# Fitting a nanobody to a TIGR01741 family protein

How can a binder cover greasy side chains while satisfying the charges around them? This site on a TIGR01741 family protein from Bacilli poses that problem: a helix mixes aromatic rings with acidic and basic residues, beside an acidic, glycine-containing stretch of loop and strand.

Target sequence: MKIIICIKNLGLYQKWNTKWKKLKKSSNILKSKMKLNYRGDNMIFEEKLSQMYNEIANEISGMIPVEWEKVYTIAYVDDEGGEVVFNYTKPGSDELNYYTYIPREYNVSEKVFYDLWTDLYRLFKKLRNAFKEDLEPWTSCEFDFTREGNLKVSFDYIDWIKLGFGPSGKENYYMYKKFGVLPETEYEMEEIREVEKYVKDQE

Starting nanobody: QLQLVESGGGLVQAGGSMRLSCAASGFNNFYYPGWHRQAPGKQRELVAKIFGDSATLDDSVKGRFTISRDNTKNTVYLQMNSLKVEDTAVYYCAAVEQSGFYIREYWGQGTQVTVSS

Computed backbone of the complex, before any changes:
Amino acid sequence: MKIIICIKNLGLYQKWNTKWKKLKKSSNILKSKMKLNYRGDNMIFEEKLSQMYNEIANEISGMIPVEWEKVYTIAYVDDEGGEVVFNYTKPGSDELNYYTYIPREYNVSEKVFYDLWTDLYRLFKKLRNAFKEDLEPWTSCEFDFTREGNLKVSFDYIDWIKLGFGPSGKENYYMYKKFGVLPETEYEMEEIREVEKYVKDQE
Amino acid sequence: QLQLVESGGGLVQAGGSMRLSCAASGFNNFYYPGWHRQAPGKQRELVAKIFGDSATLDDSVKGRFTISRDNTKNTVYLQMNSLKVEDTAVYYCAAVEQSGFYIREYWGQGTQVTVSS
């Protein structure tokens, strides 16, 4: 089962250039967030989600030290931990820029970057925990947004742990399905085909 | 087996001090240790964390709380001074272990801190 939520006018706060040159502290850069309420007070759970979406978007925005146009994020979260990856595009280009290259490409502290990355993971964990309180907890979340503040959030309930793929199998499947990016080896391509078969069998 | 065990909580009068300890066992690297707290009916929130030699504290506790670590004992401390009633919460020690791109979280069972007026 896949849940898709679309939000417009996400309130983003960006201090990307100043932040990267002067950051000596944690990733707590979200001081001027805006909330979007589409319904009245009886929608408290949706208001909580909207606040968390703004926190996540602003955290990722603060990790990108250049102008960007689109951000594509996936988080895999379970009871013991998780992983979060994102790609971004620059204005005028569809070229994907993988988040792990940010410290080297822009000569920023790896320590600061991975501190922010750990905080990003914790924001997705917080989001999953909100589902555990009221709904079935998701296993992966796609979190895609634009500079203009348009957000698409997709939740998936695939049991990634039971699939037993290697560390890159989930990410190779995501990159292939989302962007058509082929993996480097035939072994990795076979992993993708196995995931496709598993996903089809769940339908 | 990786474990985090908190100690040092209890009852204290407003304006008083208390020191929490978190002992870690089984960790190869005691990464990103920190203290979080959860008051009744509220969400768990970060209080303080330490990464390398850099400490980060929540604005609500700056100037009153100090986080430190003793690498020889694999222990992290939270020194709490000038305690207020609003500091009443269950305090949790947390740390991570990173393997490749996977972040594995570890949490203690929590220790109650109650500040009376």

All structures and effects here come from computer prediction, not measurement. Residues are numbered sequentially along each chain, not by an antibody scheme, and CDR1 to CDR3 are the nanobody's binding loops. Each mutant changes the binder and is compared with the baseline, the best design so far.

## CDR2 and CDR3 at the edges of the site

Q: G52 in CDR2 only grazes target K111. Is predicted binding preserved, improved or reduced following G52->A?

A: Improved. The backbone of A52 hydrogen-bonds to target D115. Binder F51 moves from target K111 to L116, binder Q43 gains a hydrogen bond to target E133, and binder K49 loses its salt bridge to D115. Alanine may help by restricting a flexible backbone. This mutant becomes the baseline.

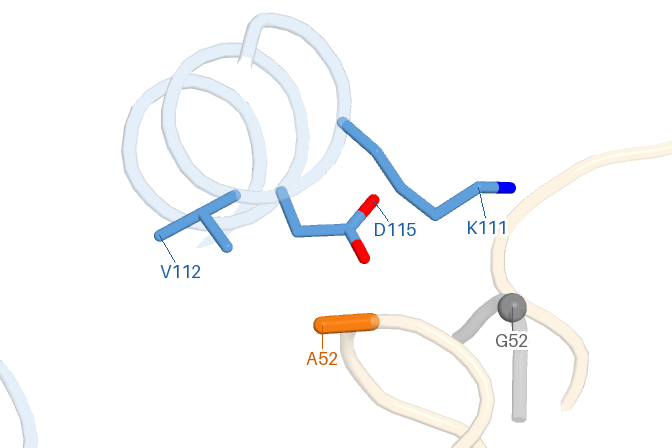
G52->A near target K111, V112 and D115, with the old residue gray, the new one orange and the target blue. The close-ups each come from a single predicted structure, whose polar contacts are dashed; some don't hold up in repeat predictions, and the text doesn't count them.

Q: F101 in CDR3 rests against target T100. What is the impact of F101->Y on predicted binding strength?

A: It is essentially unaffected. Tyrosine only brushes the target around E83, T100 and W117, so its added hydroxyl seems to find no useful partner. The baseline keeps F101.

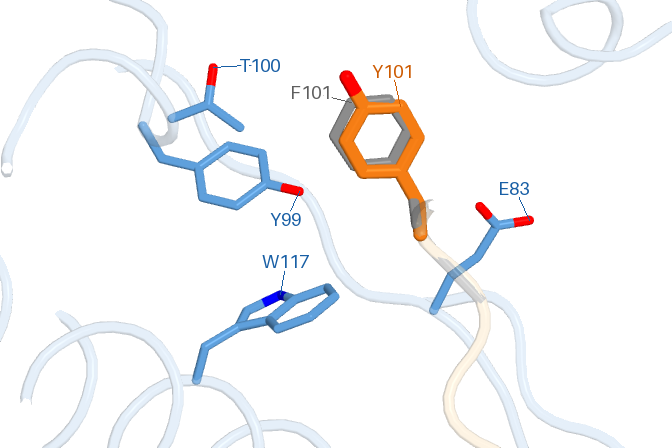
F101->Y beside target E83, Y99, T100 and W117.

Q: In CDR3, A94 scarcely reaches target R122, while Y102 lies on target G81 and G82 and hydrogen-bonds to D78 and the G81 backbone. If I introduce A94->W + Y102->H, does binding go down?

A: Yes, it is predicted to drop. In a shifted pose, W94 meets R122, and H102 contacts target G82 and hydrogen-bonds to E83. Binder Y32 loses its hold on the helix. The new contacts may not repay those the tyrosines lose, and neither change is kept.

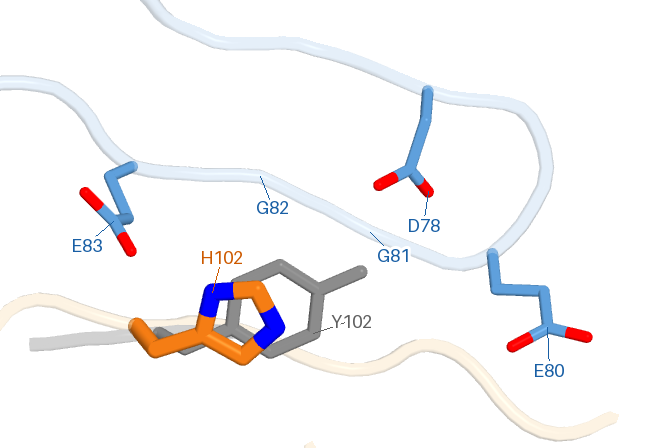
Y102->H with target D78, G81, G82 and E83.

Q: The backbone of binder A52 bonds to target D115, and binder Y102 bonds to target D78 and G81. Does A52->W + Y102->H disrupt association?

A: Yes, predicted association is severely disrupted. No reliable pose emerges, so contacts cannot explain it. Both mutants carrying H102 fare worse, though neither isolates it.

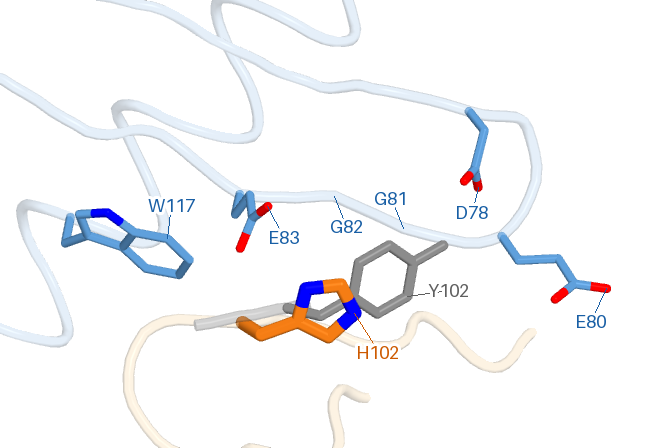
Y102->H near target D78, G81, G82 and W117.

Q: D53 in CDR2 lightly brushes target K111. Does D53->R do anything to binding at all?

A: Yes, it greatly weakens predicted binding, and the binder cannot be placed with confidence. Putting a positive charge near a lysine may cause repulsion, but that is an inference from chemistry alone.

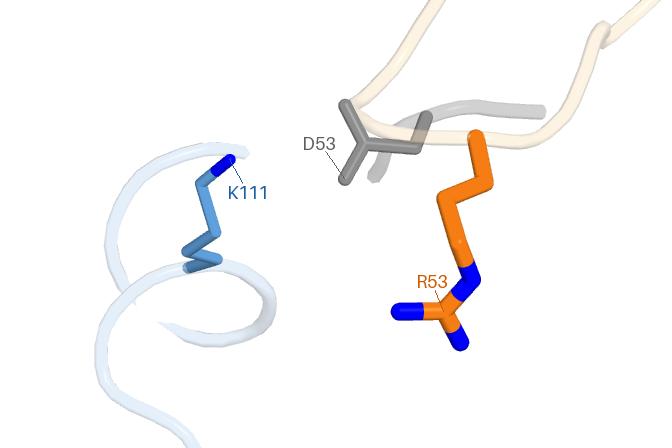
D53->R beside target K111.

Q: Binder D53 sits at the fringe of target K111, and R104 in CDR3 forms a salt bridge with target E80. Is predicted binding preserved, improved or reduced following D53->S + R104->Y?

A: Greatly reduced, with no trustworthy pose to inspect. Each change removes a charge that complements the target, so either could be responsible. The baseline still carries only G52->A.

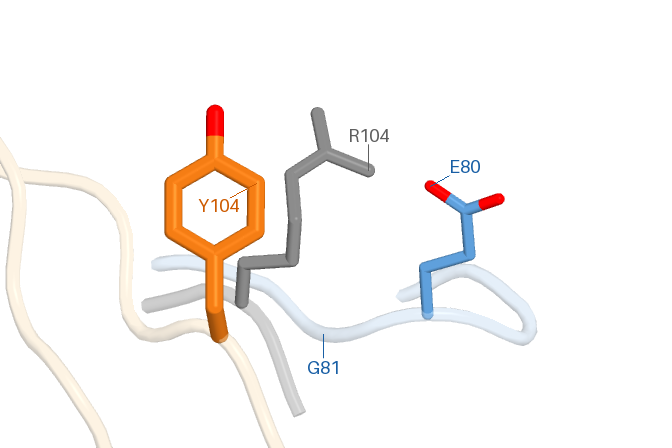
R104->Y beside target E80 and G81.

## The helical face and its charged rim

Q: Y32 in CDR1 lies against target D115, T118 and R122 and hydrogen-bonds to D119, while T56 in CDR2 has no lasting contact. How does Y32->V + T56->S affect binding strength?

A: Predicted strength increases. V32 only skims the helix, and S56 stays free of the target. Binder F30 now meets target Y114, and binder K49 and F51 regain target D115 and K111 respectively, although A52 loses its backbone bond. A smaller residue at 32 may let its neighbours settle, but the changes are not tested separately. Both enter the baseline.

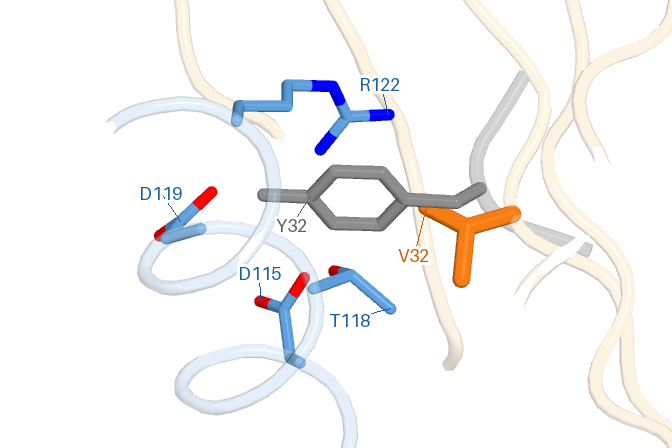
Y32->V facing target D115, T118, D119 and R122.

Q: In CDR3, I103 and E105 pair backbone to backbone with target G82 and E80. I103 also covers target W117, T118 and Y121, while E105 hydrogen-bonds to Y121 and forms a salt bridge with target K125. If I introduce I103->N + E105->V, does binding go down?

A: Yes, the prediction drops sharply. The binder adopts a different pose, with N103 bonded to target N172 and V105 against target P167, Y187 and E188. Making the hydrophobic position polar and the charged one hydrophobic probably spoils the match to the original site.

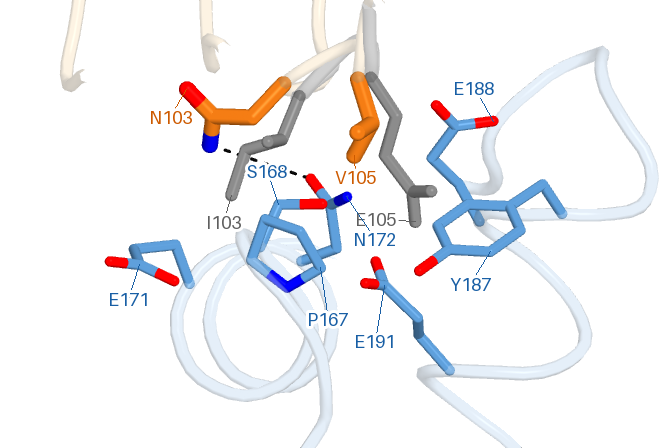
I103->N + E105->V with target P167, N172, Y187 and E188.

Q: Binder V32 makes only glancing contact with target D115, T118 and R122. Does V32->N disrupt association?

A: Yes, predicted association suffers badly. Asparagine presses on T118 and R122 and hydrogen-bonds to target D119, much as tyrosine does. The pose shifts, and the contacts that binder F30, K49 and F51 gain in the valine baseline disappear. Engaging D119 from here seems to cost better interactions nearby.

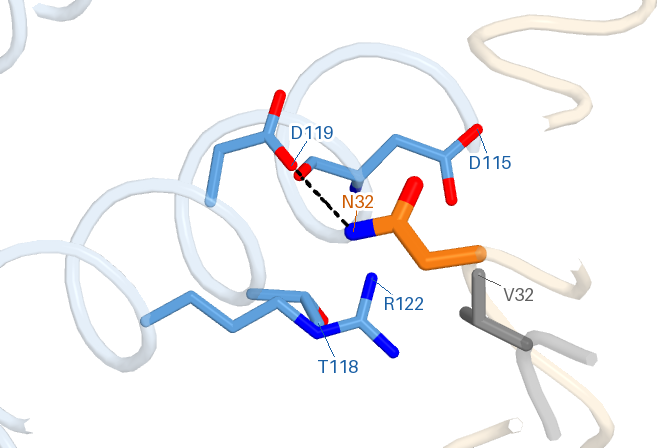
V32->N facing target D115, T118, D119 and R122.

Q: F30 in CDR1 leans on target Y114, and K49 in CDR2 forms salt bridges with target D115 and D119, close to R122. Does F30->N + K49->R do anything to binding?

A: Yes, it weakens modelled binding greatly. The pose shifts, N30 has no stable contact, and R49 holds D119 but not D115, still near the like charge of R122. The lost ring contact, the lost salt bridge or both could explain it.

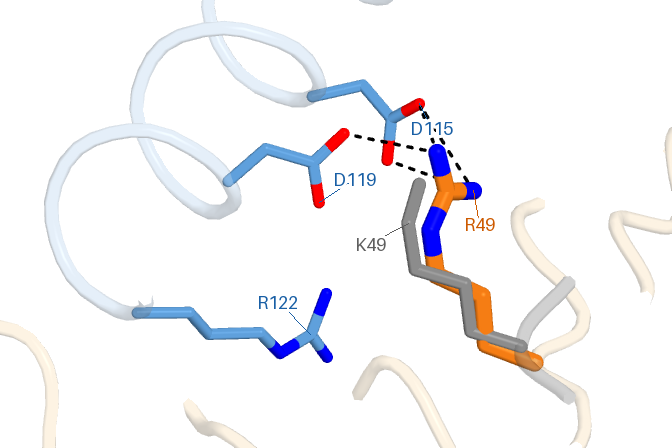
K49->R among target D115, D119 and R122.

Q: Binder V32 skims the helix, and binder A52 just reaches target K111. Is predicted binding preserved, improved or reduced following V32->P + A52->F?

A: Greatly reduced. F52 settles against K111 and P32 makes little contact, while binder F30 leaves target Y114. Proline may distort CDR1, or position 52 may tolerate large rings poorly, which would also fit the tryptophan mutant.

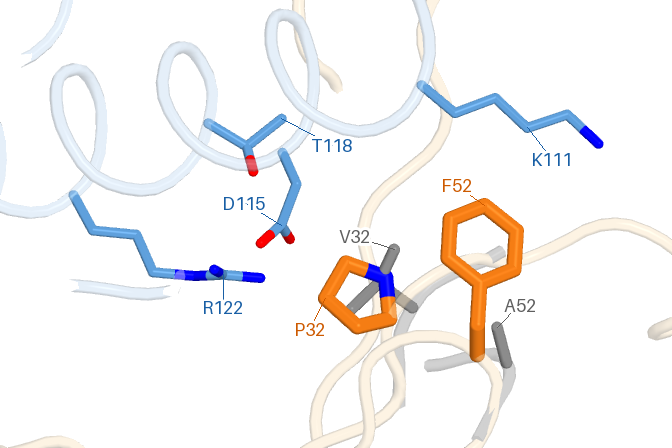
V32->P + A52->F with target K111, D115, T118 and R122.

## The CDR3 tip and the aromatic contacts

Q: Binder Y102 covers target G81 and G82 and hydrogen-bonds to D78 and the G81 backbone. What is the impact of Y102->S on binding strength?

A: Predicted strength decreases steeply. Serine makes only faint contact with target G82, E83 and W117. This change isolates position 102 and suggests that a hydroxyl needs the ring, both to reach its partners and to cover the glycines.

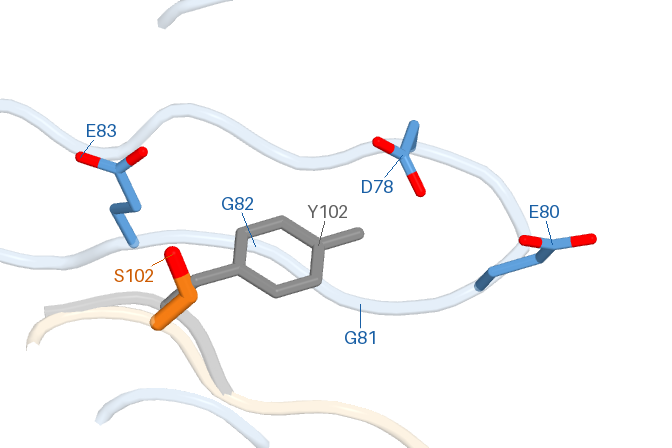
Y102->S beside target D78, G81, G82 and E83.

Q: F51 in CDR2 sits against target K111 and D115, and Q98 in CDR3 against target Y114 and W117. If I introduce F51->Y + Q98->M, does binding go down?

A: Yes, computed binding drops. Y51 keeps its packing and adds a hydrogen bond to the K111 backbone. M98 trades Y114 for target T118, and binder E105 loses its packing against target E80. The added bond may not offset these losses, but the contacts give no clear cause.

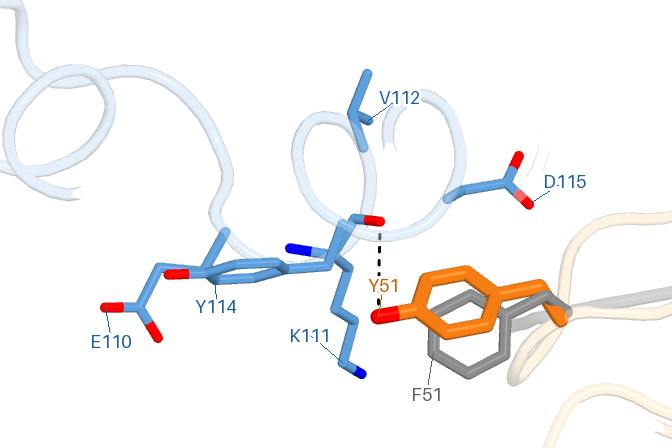
F51->Y near target K111, Y114 and D115.

Q: Binder F30 contacts target Y114, while binder F101 only brushes the target around E83, Y99 and W117. Does F30->N + F101->P disrupt association?

A: Yes, severely in the prediction. N30 loses contact and P101 meets E83. As the pose shifts, binder K49, F51 and I103 lose target D119, D115 and T118 respectively. Proline may reshape CDR3, but F30->N also appears in an earlier poor mutant.

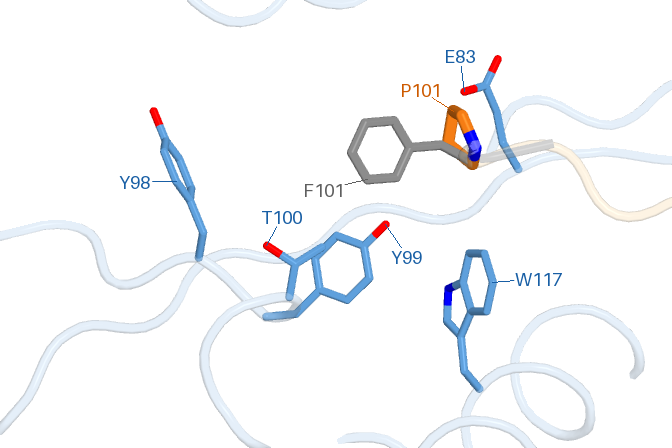
F101->P beside target E83, Y99, T100 and W117.

Q: Binder F30 rests on target Y114, and binder Y102 on target G81 and G82. Does F30->W + Y102->L do anything to binding?

A: Yes, binding is expected to be far weaker, and there is no dependable pose to show why. Leucine cannot make tyrosine's side-chain hydrogen bonds, though the bulk of tryptophan could also matter.

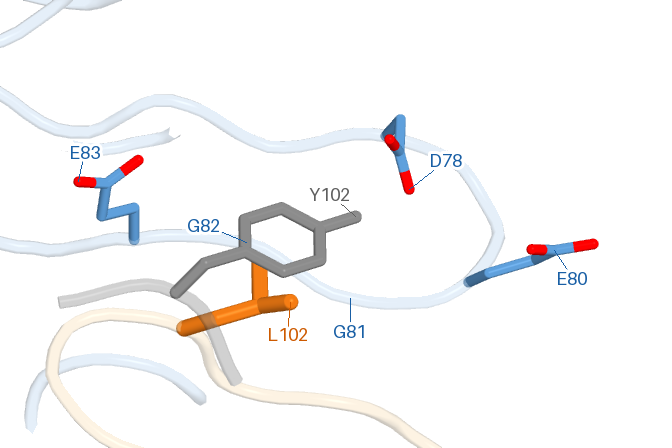
Y102->L near target D78, G81, G82 and E83.

Q: In CDR3, G100 has no persistent contact, and F101 lies loosely near target E83 and W117. Is predicted binding preserved, improved or reduced following G100->H + F101->S?

A: Greatly reduced. H100 grazes W117 and S101 hydrogen-bonds to E83, which does not explain the loss. The loop may need glycine's flexibility or a ring at 101 to take its shape. The baseline remains G52->A + Y32->V + T56->S.

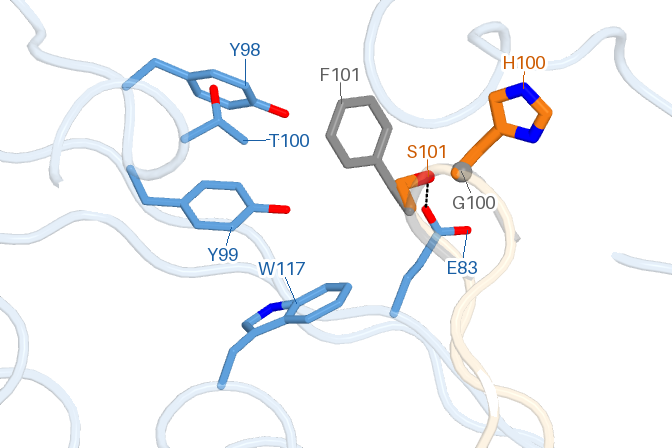
G100->H + F101->S with target E83, Y99, T100 and W117.

## Along the target helix from K111 to R122

Q: A52 in CDR2 hardly contacts target K111, and V96 in CDR3 rests on target T118. How does A52->D + V96->L affect binding strength?

A: Predicted strength increases. D52 forms a salt bridge with K111, and the longer L96 spans target T118, Y121 and R122. Charge pairing and fuller packing are both plausible contributors, in unknown shares. Both changes join the baseline.

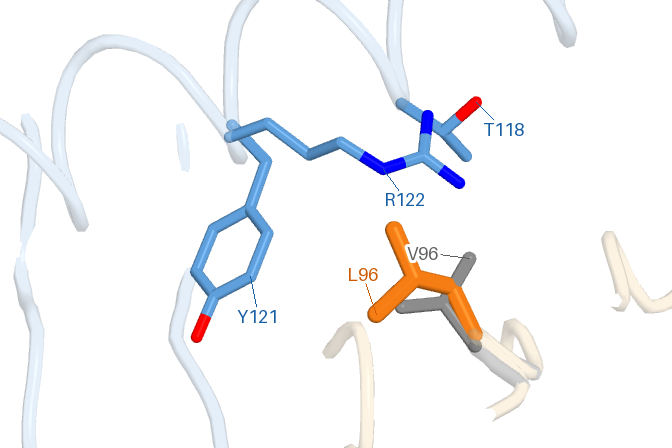
V96->L against target T118, Y121 and R122.

Q: N29 in CDR1 has no steady partner, while binder Q98 lies against target Y114 and W117 and bonds to Y114 through its backbone. If I introduce N29->D + Q98->I, does binding go down?

A: No, it is predicted to go up. D29 remains out of contact, while I98 covers target Y114, W117 and T118. The pose shifts, and binder F30 and V32 give up contacts with Y114. A branched hydrophobic side chain probably suits this aromatic patch, although D29 may contribute indirectly. Both changes are kept.

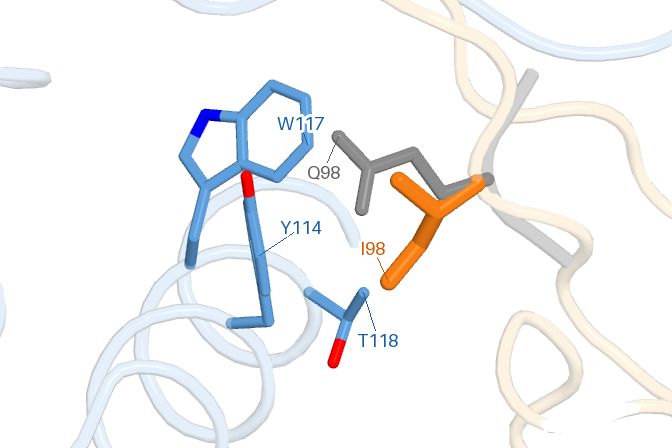
Q98->I against target Y114, W117 and T118.

## The whole interface

The best design carries N29->D + Y32->V + G52->D + T56->S + V96->L + Q98->I. It is predicted to bind far better than the starting nanobody, with a confidently modelled interface.

Final sequence: QLQLVESGGGLVQAGGSMRLSCAASGFNDFYVPGWHRQAPGKQRELVAKIFDDSASLDDSVKGRFTISRDNTKNTVYLQMNSLKVEDTAVYYCAALEISGFYIREYWGQGTQVTVSS

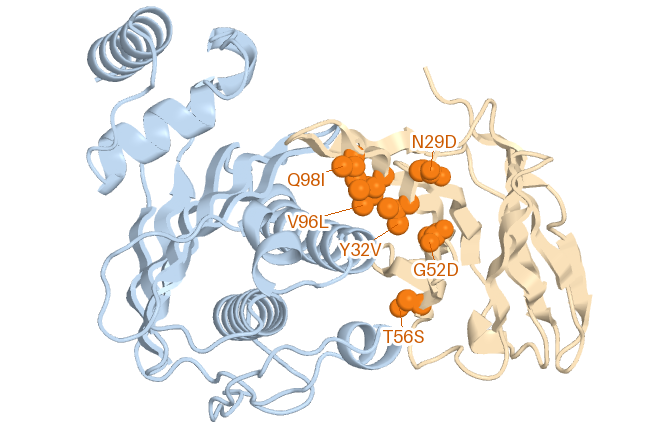
The final complex, with the target pale blue, the binder pale orange and side chains that differ from the start as orange spheres.

The predictions favor a CDR3 that joins the two halves of the site. Aliphatic side chains at binder 96, 98 and 103 cover the target's Y114, W117, T118 and Y121 patch. Binder Y102 lies over the target glycines, while the backbones of 103 and 105 pair with target G82 and E80.

Around this core, they favor complementary charges: binder K49 with target D115 and D119, binder D52 with target K111, binder R104 with target E80, and binder E105 with target K125. They also favor keeping binder F51 against the helix and D53 acidic, with a modest nonpolar residue such as valine at 32.

They argue most directly against arginine at 53, asparagine at 32 and serine at 102. Paired changes suggest, less firmly, avoiding large rings at 52, proline at 32 or 101, and the loss of binder F30, G100 or the ring at 101. An extra hydrogen bond alone is a poor guide, since several mutants gain one and are still predicted to bind more weakly.